# Mutating a nanobody against a phage tail collar protein

The target is the Phage Tail Collar domain protein from Azospirillum lipoferum.

Target sequence: MMEYLISDIILLACSYVPESFLPCDGSIVPIAQYQALYSLIGTQYGGDGRTTFGLPNLKGKEPLPTLHYVICYNGYYPPRPA

Starting nanobody, numbered sequentially along the chain: QVQLQESGGGLVQAGGSLRLSCTASGRTSSLAAMGWFRQAPGKEREFVATVFWSGLYTDYADSVKGRFTISRDNAKNTVYLQMNSLKPEDTAVYYCAAAERVTNPRLAEYDYWGQGTQVTVSS

The predicted pose of the binder on its target:
Amino acid sequence: MMEYLISDIILLACSYVPESFLPCDGSIVPIAQYQALYSLIGTQYGGDGRTTFGLPNLKGKEPLPTLHYVICYNGYYPPRPA
Amino acid sequence: QVQLQESGGGLVQAGGSLRLSCTASGRTSSLAAMGWFRQAPGKEREFVATVFWSGLYTDYADSVKGRFTISRDNAKNTVYLQMNSLKPEDTAVYYCAAAERVTNPRLAEYDYWGQGTQVTVSS
């Protein structure tokens, strides 16, 4: 089974957000629930950097209106280059 | 395989300061977080502090907040625990821990552990 990297953004045709992903809708979410994702993307998409941070907002950027961008919050931490 | 080597423990008077270091070696590029736990005689090991590789997220046990600071030097693969305003109840063996995947950074579910370094705070 392939594991996604935390912060992977993928495009899906299904109508729901899969387990381990959040919608890329610009939501402000709690750091306490998504610590690893926060450690990678910080507050570049909003939030206060104390209790909250923002997700990318890709609503309306899909190639077709029935597709949805989602971001992985639970998976493999991206390894650094050697 | 990752190996962790702690240093900087010792004996210090109450109110004093001490700085612990932990250097990671081996396959370190996939580590997500490093942290410190401690265990006093007759007690369970408890969380002290954690920091993710990026430095953006740190967390501390309530008992050390405001007194201890965790930091990291990624060029040296080293994390530090600066311990200020030390109290006798801080006396413990301090363990460095590292994880490739972090579900809850406060739990002792880290993949790799150091041998521990003794910190003794005298009255």
């Amino acid at each position: 089974m392939m594991e996604y990297l935390i912060s992977d953004i993928i495009l899906l045709a299904c109508s729901y957000v899969p387990e381990s992903f959040l919608p890329c809708d610009g939501s402000i979410v709690p750091i306490a629930q998504y610590q690893a994702l926060y450690s990678l993307i910080g507050t570049q998409y909003g939030g206060d950097g104390r209790t909250t941070f923002g997700l990318p907002n890709l609503k309306g950027k899909e190639p077709l209106p029935t597709l949805h961008y989602v971001i992985c919050y639970n998976g493999y931490y991206p390894p650094r280059p050697a | 395989q990752v190996q962790l080597q702690e240093s900087g423990g010792g004996l210090v008077q109450a109110g004093g300061s001490l700085r612990l270091s932990c250097t990671a070696s081996g396959r370190t590029s996939s580590l997500a977080a490093m942290g410190w736990f401690r265990q006093a005689p007759g007690k369970e090991r408890e969380f002290v502090a954690t920091v993710f590789w990026s430095g953006l997220y740190t967390d501390y046990a309530d008992s050390v907040k405001g007194r201890f600071t965790i930091s990291r030097d990624n060029a040296k693969n080293t994390v530090y625990l600066q311990m200020n305003s030390l109290k006798p109840e801080d006396t413990a063996v301090y363990y460095c821990a590292a994880a490739e995947r972090v579900t809850n950074p406060r739990l002792a579910e880290y993949d790799y552990w150091g041998q521990g370094t003794q910190v003794t705070v005298s009255s």

Every structure and every effect on binding described here comes from computation, not experiment.

## Variant 1

Before I order the binder with Ser30 to Asp, is the mutation predicted to hurt binding? No, it is essentially neutral. Either residue at this CDR1 position only grazes target Pro79 and Arg80, and the new negative charge forms no salt bridge. The starting design remains the reference, the best design so far, on which each variant is built.

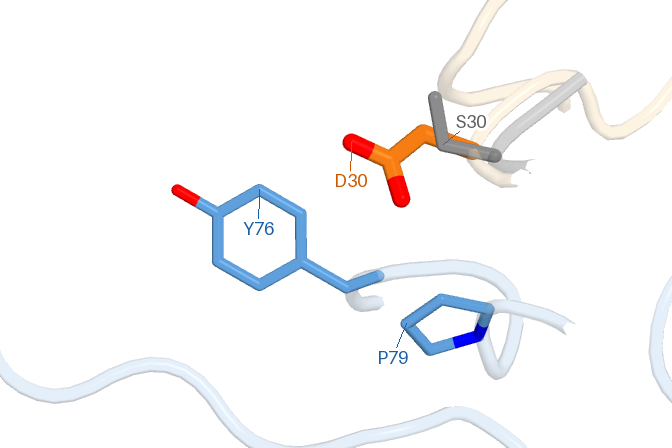
Ser30 to Asp, with the old side chain gray, the new one orange, and target Tyr76 and Pro79 blue. Only one of the repeated predictions is pictured each time, with dashes for its possible hydrogen bonds; some don't hold up in repeat predictions, and the text doesn't count them.

## Variant 2

Weaker or stronger: the binder with Ser54 to Ala? Weaker, by prediction. This CDR2 serine hydrogen-bonds to the backbone of target Ser39. Alanine lacks the hydroxyl needed for that bond, which probably explains the loss.

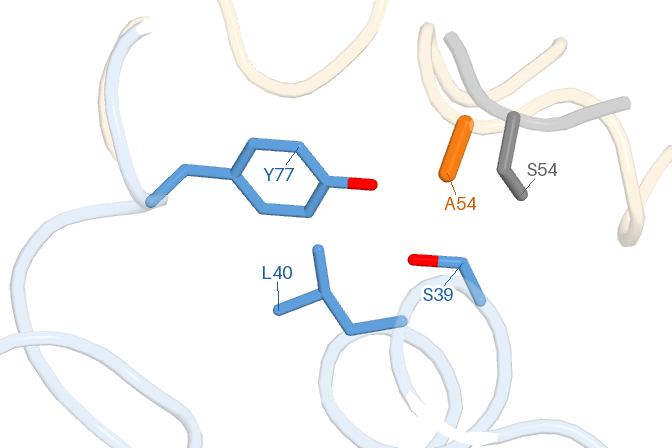
Ser54 to Ala, beside target Ser39, Leu40 and Tyr77.

## Variant 3

How do Ser29 to Arg, Leu56 to Asn and Glu100 to Phe look together? Poor; predicted binding deteriorates sharply. In the reference, Ser29 hydrogen-bonds with target Arg80, Leu56 rests against target Ser39, and Glu100 brushes target Tyr77. The variant cannot be placed reliably, and no single mutation can take the blame.

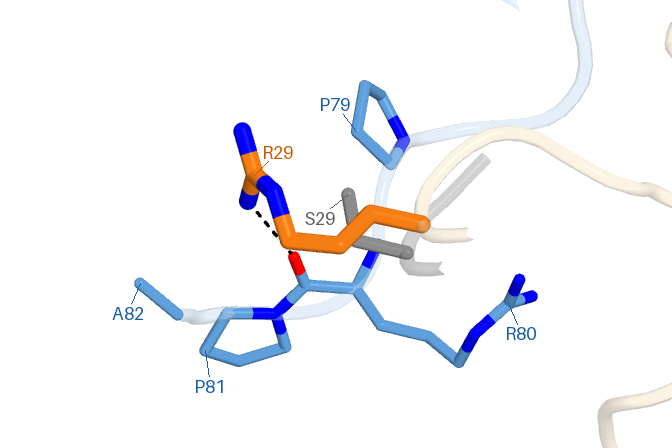
Ser29 to Arg, with target Pro79, Arg80 and Pro81.

## Variant 4

Is combining Phe52 to Ile, Leu56 to Gln and Tyr57 to Arg beneficial, detrimental or neutral? Highly detrimental to predicted binding. In the reference, all three lie against helical target residues: Phe52 against Gln35, Ala36 and Ser39 (plus loop residue Tyr77), Leu56 against Ser39, and Tyr57 against Ile31, Gln35 and Tyr38. Losing two rings while adding polarity plausibly disrupts this packing, though the new arrangement is uncertain.

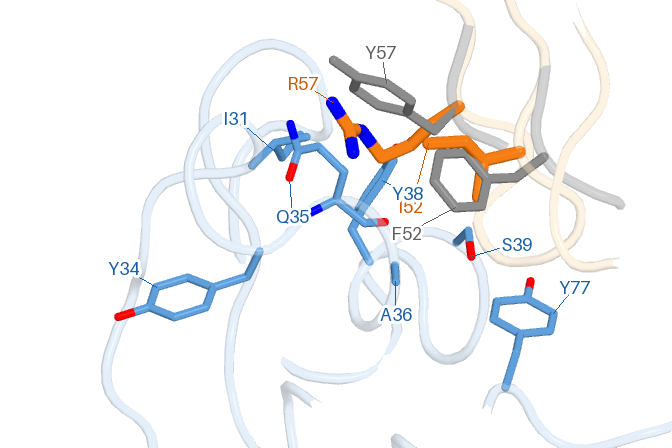
Tyr57 to Arg and Phe52 to Ile, overlaid on the reference pose, with target Ile31, Gln35, Tyr38 and Tyr77.

## Variant 5

Might Ser54 to Asn make this a weaker binder? Yes, a far weaker one in the model, with no dependable pose. Asparagine can form hydrogen bonds, but its larger amide may not fit where the hydroxyl meets the backbone of target Ser39.

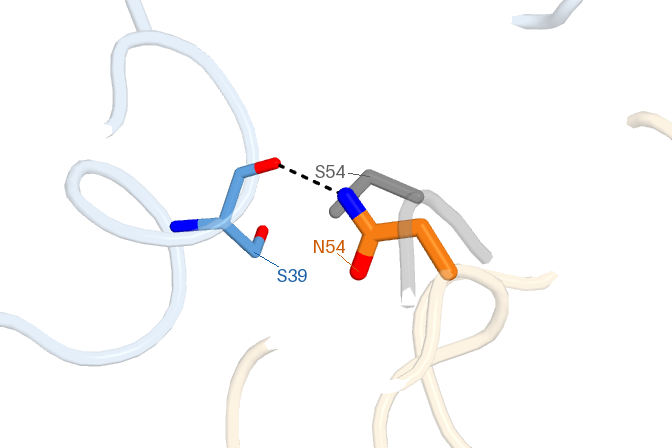
Ser54 to Asn, next to target Ser39.

## Variant 6

Should I prioritize Leu31 to Phe? No particular reason; predicted binding holds level. Binder residue 31 keeps its hydrogen bond to target Arg80, made through its backbone, which may explain the tolerance. Binder Arg101 loses its salt bridge with target Glu3 at no evident net cost.

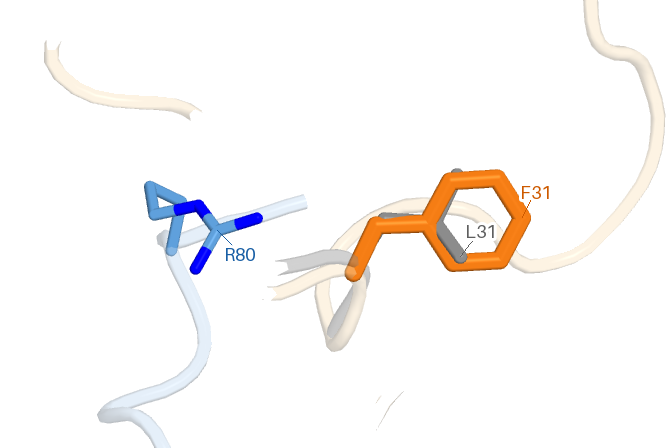
Leu31 to Phe, with target Arg80.

## Variant 7

Before I order Thr28 to Ser, Leu31 to Phe and Ser54 to Ala together, do they hurt? Yes, predicted binding suffers greatly, and no reliable pose emerges. Thr28 only skims target Arg80, and Phe31 alone is tolerated, so the missing hydroxyl at binder position 54 is the likeliest cause. The contacts do not explain why the drop exceeds that of Ala54 alone.

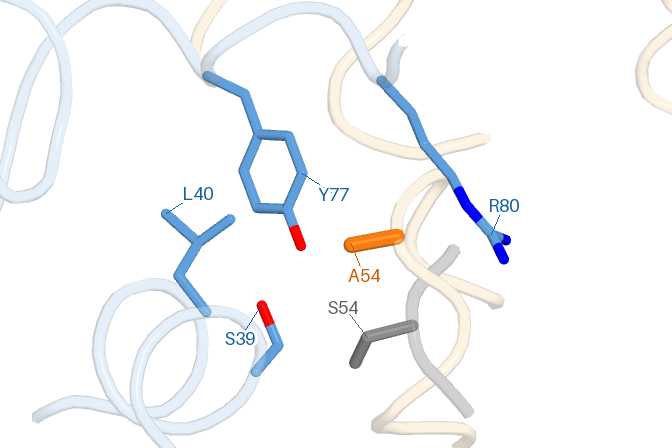
Ser54 to Ala, with target Ser39, Leu40, Tyr77 and Arg80.

## Variant 8

Weaker or stronger: the binder with Ser30 to Arg, Leu31 to Ile and Ser54 to Thr? Stronger, by prediction, and it becomes the reference. Thr54 keeps the bond to the target Ser39 backbone while adding a methyl group. Arg30 makes no lasting contact, and binder Ile31 and Ser29 each give up a hydrogen bond to target Arg80. Meanwhile, binder Asn77 gains one, and Trp53 adds packing against target Tyr77 and Pro81. The credit belongs to the three mutations as a set.

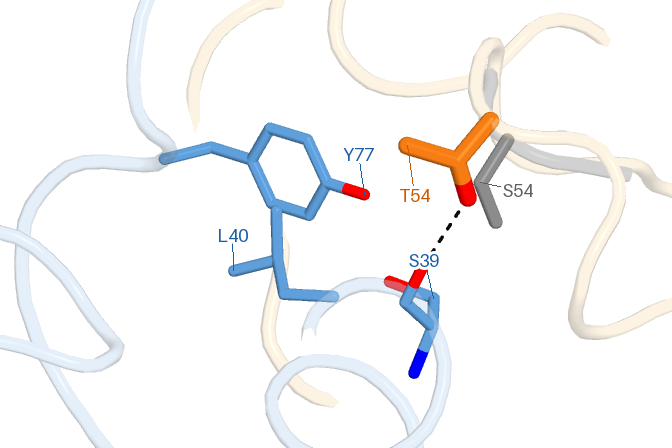
Ser54 to Thr, beside target Ser39, Leu40 and Tyr77.

## Variant 9

How do Ser29 to Val, Trp53 to Gln and Arg101 to Met look together? Poor; modelled binding declines. Val29 loses the backbone-to-backbone bond with target Arg80, and Gln53 reaches target Tyr77 and Arg80 but no longer Pro81. Met101, like the arginine, lies against target Gly75 and Tyr76. Binder Asn77, Thr103 and Asn104 also lose contacts, so the cost may be spread out.

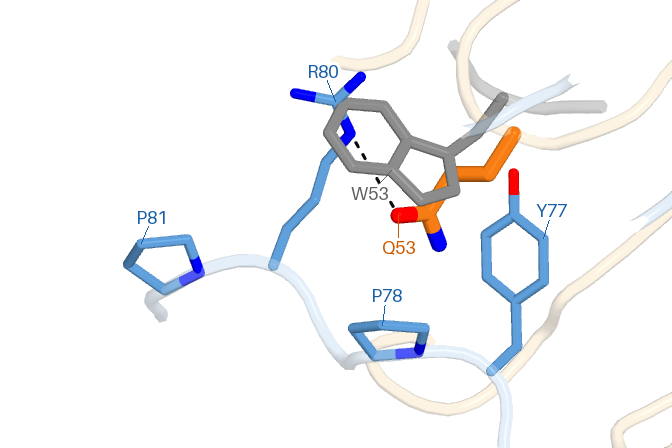
Trp53 to Gln, with target Tyr77, Arg80 and Pro81.

## Variant 10

Is Trp53 to Phe beneficial, detrimental or neutral? Neutral, as computed. The smaller ring still meets target Arg80 but leaves Tyr77 and Pro81, and binder Asn77, Thr103 and Asn104 lose contacts. New hydrogen bonds from the backbones of binder Thr28, Ser29 and Ile31 to target Arg80 may compensate. The reference keeps tryptophan.

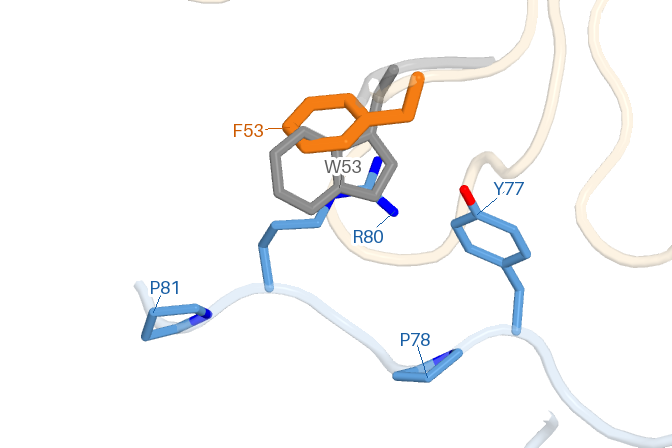
Trp53 to Phe, with target Tyr77, Arg80 and Pro81.

## Variant 11

Could you tell me whether Trp53 to Leu weakens the binder? Yes, it is predicted to be much weaker, with no trustworthy pose. Since phenylalanine is tolerated, the target loop around Arg80 seems to favor a flat aromatic ring over a branched hydrophobic group.

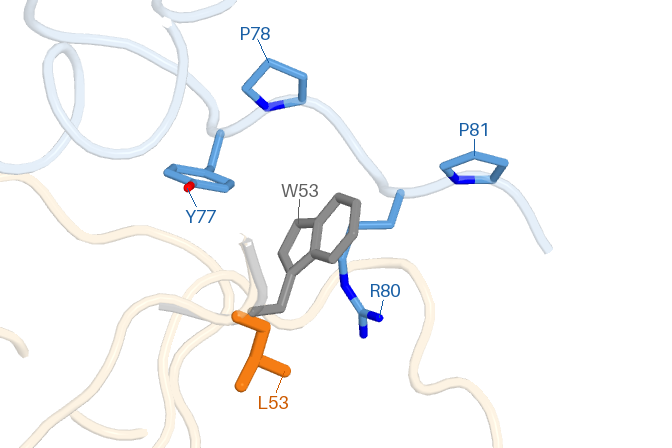
Trp53 to Leu, with target Tyr77, Arg80 and Pro81.

## Variant 12

Should I prioritize Thr103 to Met? Not especially; expected binding is about the same. This CDR3 residue trades hydrogen bonds with target Ala36 and Asn74 for packing against target Tyr73 and Asn74, apparently an even exchange. Threonine stays.

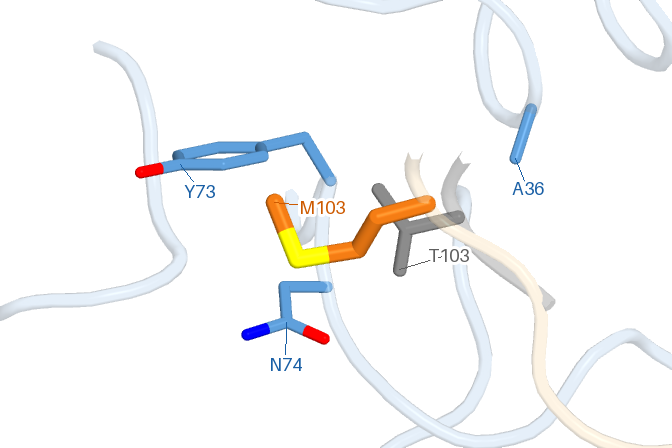
Thr103 to Met, with target Ala36, Tyr73 and Asn74.

## Variant 13

Before Pro105 to Leu goes on the order sheet, does it hurt? No, it greatly helps predicted binding, and this variant becomes the reference. Proline only leans on target Gln35, whereas leucine hydrogen-bonds to it through its backbone. Proline has no backbone NH, so gaining that donor may matter more than the new side chain. The backbones of binder Thr28, Ser29 and Ile31 also gain bonds to target Arg80, although Asn77 loses its own and Trp53 leaves target Tyr77 and Pro81.

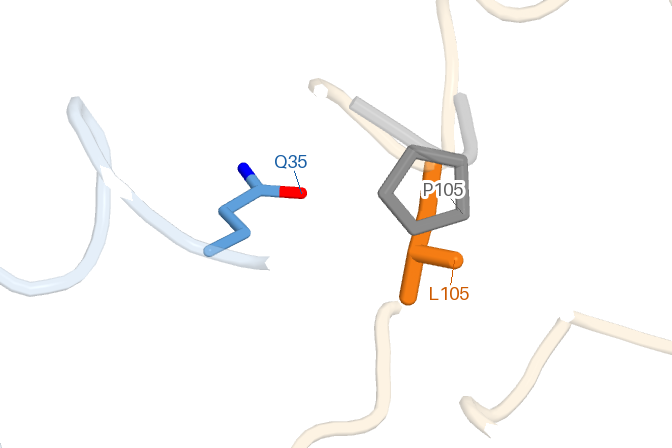
Pro105 to Leu, beside target Gln35.

## Variant 14

Weaker or stronger: the binder with Tyr57 to Gly? Much weaker in the model. The tyrosine covers target Ile31, Gln35 and Tyr38, while glycine scarcely reaches Tyr38. Removing the ring probably leaves this helical patch uncovered, and binder Asn104 also loses its contact with target Gln35.

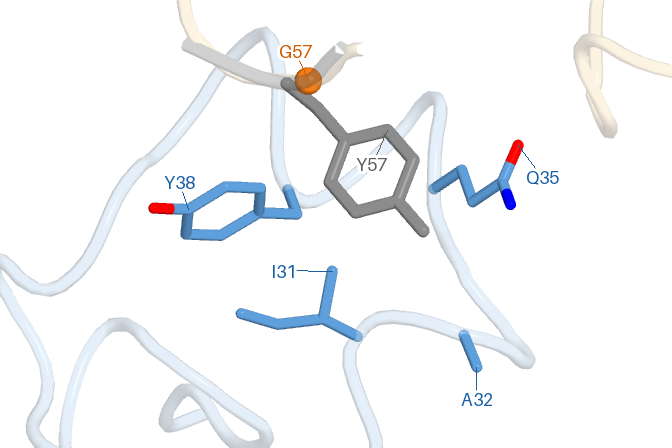
Tyr57 to Gly, with target Ile31, Gln35 and Tyr38.

## Variant 15

How does Ser29 to Phe look? Poor; computed binding falls. The backbone-to-backbone bond with target Arg80 survives, but a second bond from residue 29 disappears, as does the one from binder Ile31. The bulky ring may shift CDR1, and renewed Trp53 packing against target Tyr77 and Pro81 does not make up the difference.

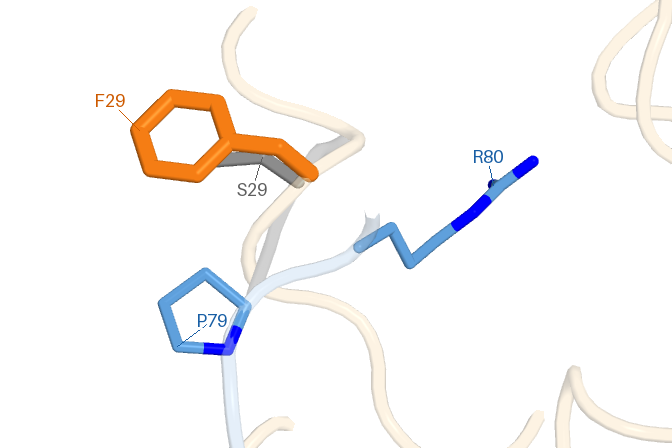
Ser29 to Phe, with target Pro79 and Arg80.

## Variant 16

Is Leu56 to Trp beneficial, detrimental or neutral? Strongly detrimental, by prediction. Leucine sits against target Ser39, whereas tryptophan only brushes target Tyr38. Binder Thr54 loses both its hydrogen bond and its packing with Ser39, suggesting that the large ring pushes this part of CDR2 away.

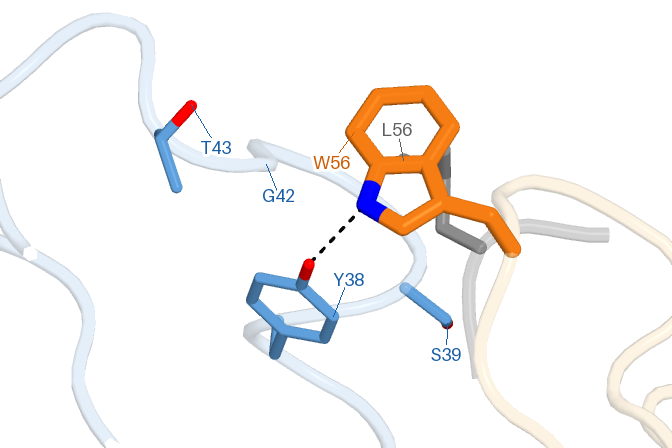
Leu56 to Trp, with target Tyr38, Ser39 and Gly42.

## Variant 17

Might Tyr57 to Asn, Arg101 to Gly and Leu105 to Ile together weaken the binder? Yes, predicted binding is far weaker, and the pose is uncertain. In the reference, Arg101 makes only glancing contacts, and Leu105 bonds to target Gln35 through a backbone that isoleucine shares. Given the glycine result at position 57, losing the Tyr57 ring is the main suspect, though it is not isolated here.

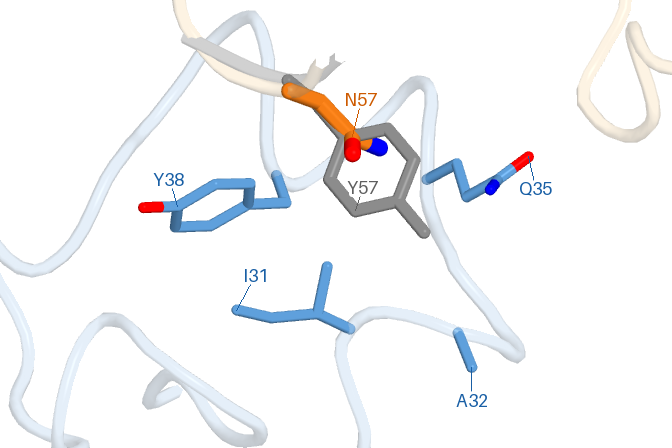
Tyr57 to Asn, with target Ile31, Gln35 and Tyr38.

## What the target wants from a binder

The best design is variant 13, carrying Ser30 to Arg, Leu31 to Ile, Ser54 to Thr and Pro105 to Leu. It is predicted to bind far better than the start, with a confidently modelled interface.

Final sequence: QVQLQESGGGLVQAGGSLRLSCTASGRTSRIAAMGWFRQAPGKEREFVATVFWTGLYTDYADSVKGRFTISRDNAKNTVYLQMNSLKPEDTAVYYCAAAERVTNLRLAEYDYWGQGTQVTVSS

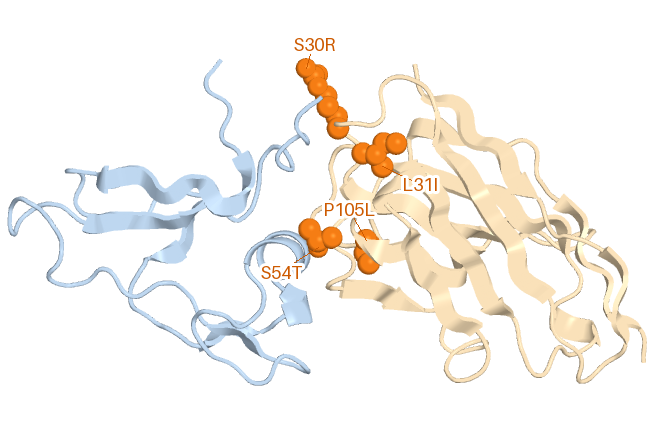
The final complex, with the target pale blue, the binder pale orange and the mutated side chains as orange spheres.

Against the target's helical stretch from Ile31 to Ser39, the predictions favor aromatic rings at binder positions 52 and 57, a moderately sized leucine at 56, and a small hydroxyl-bearing residue at 54 to bond with the Ser39 backbone. In CDR3, they favor leucine over proline at 105, where the backbone can bond to target Gln35.

At the target's Arg80 loop, they favor an aromatic residue at binder position 53 and a small serine at 29, with the backbones of residues 28, 29 and 31 holding the arginine. The side chains at 30, 31 and 103 appear more forgiving.

The changes to avoid, on these predictions, are adding bulk at binder position 29 or 56, removing the hydroxyl at 54, and giving up the ring at 53 or 57.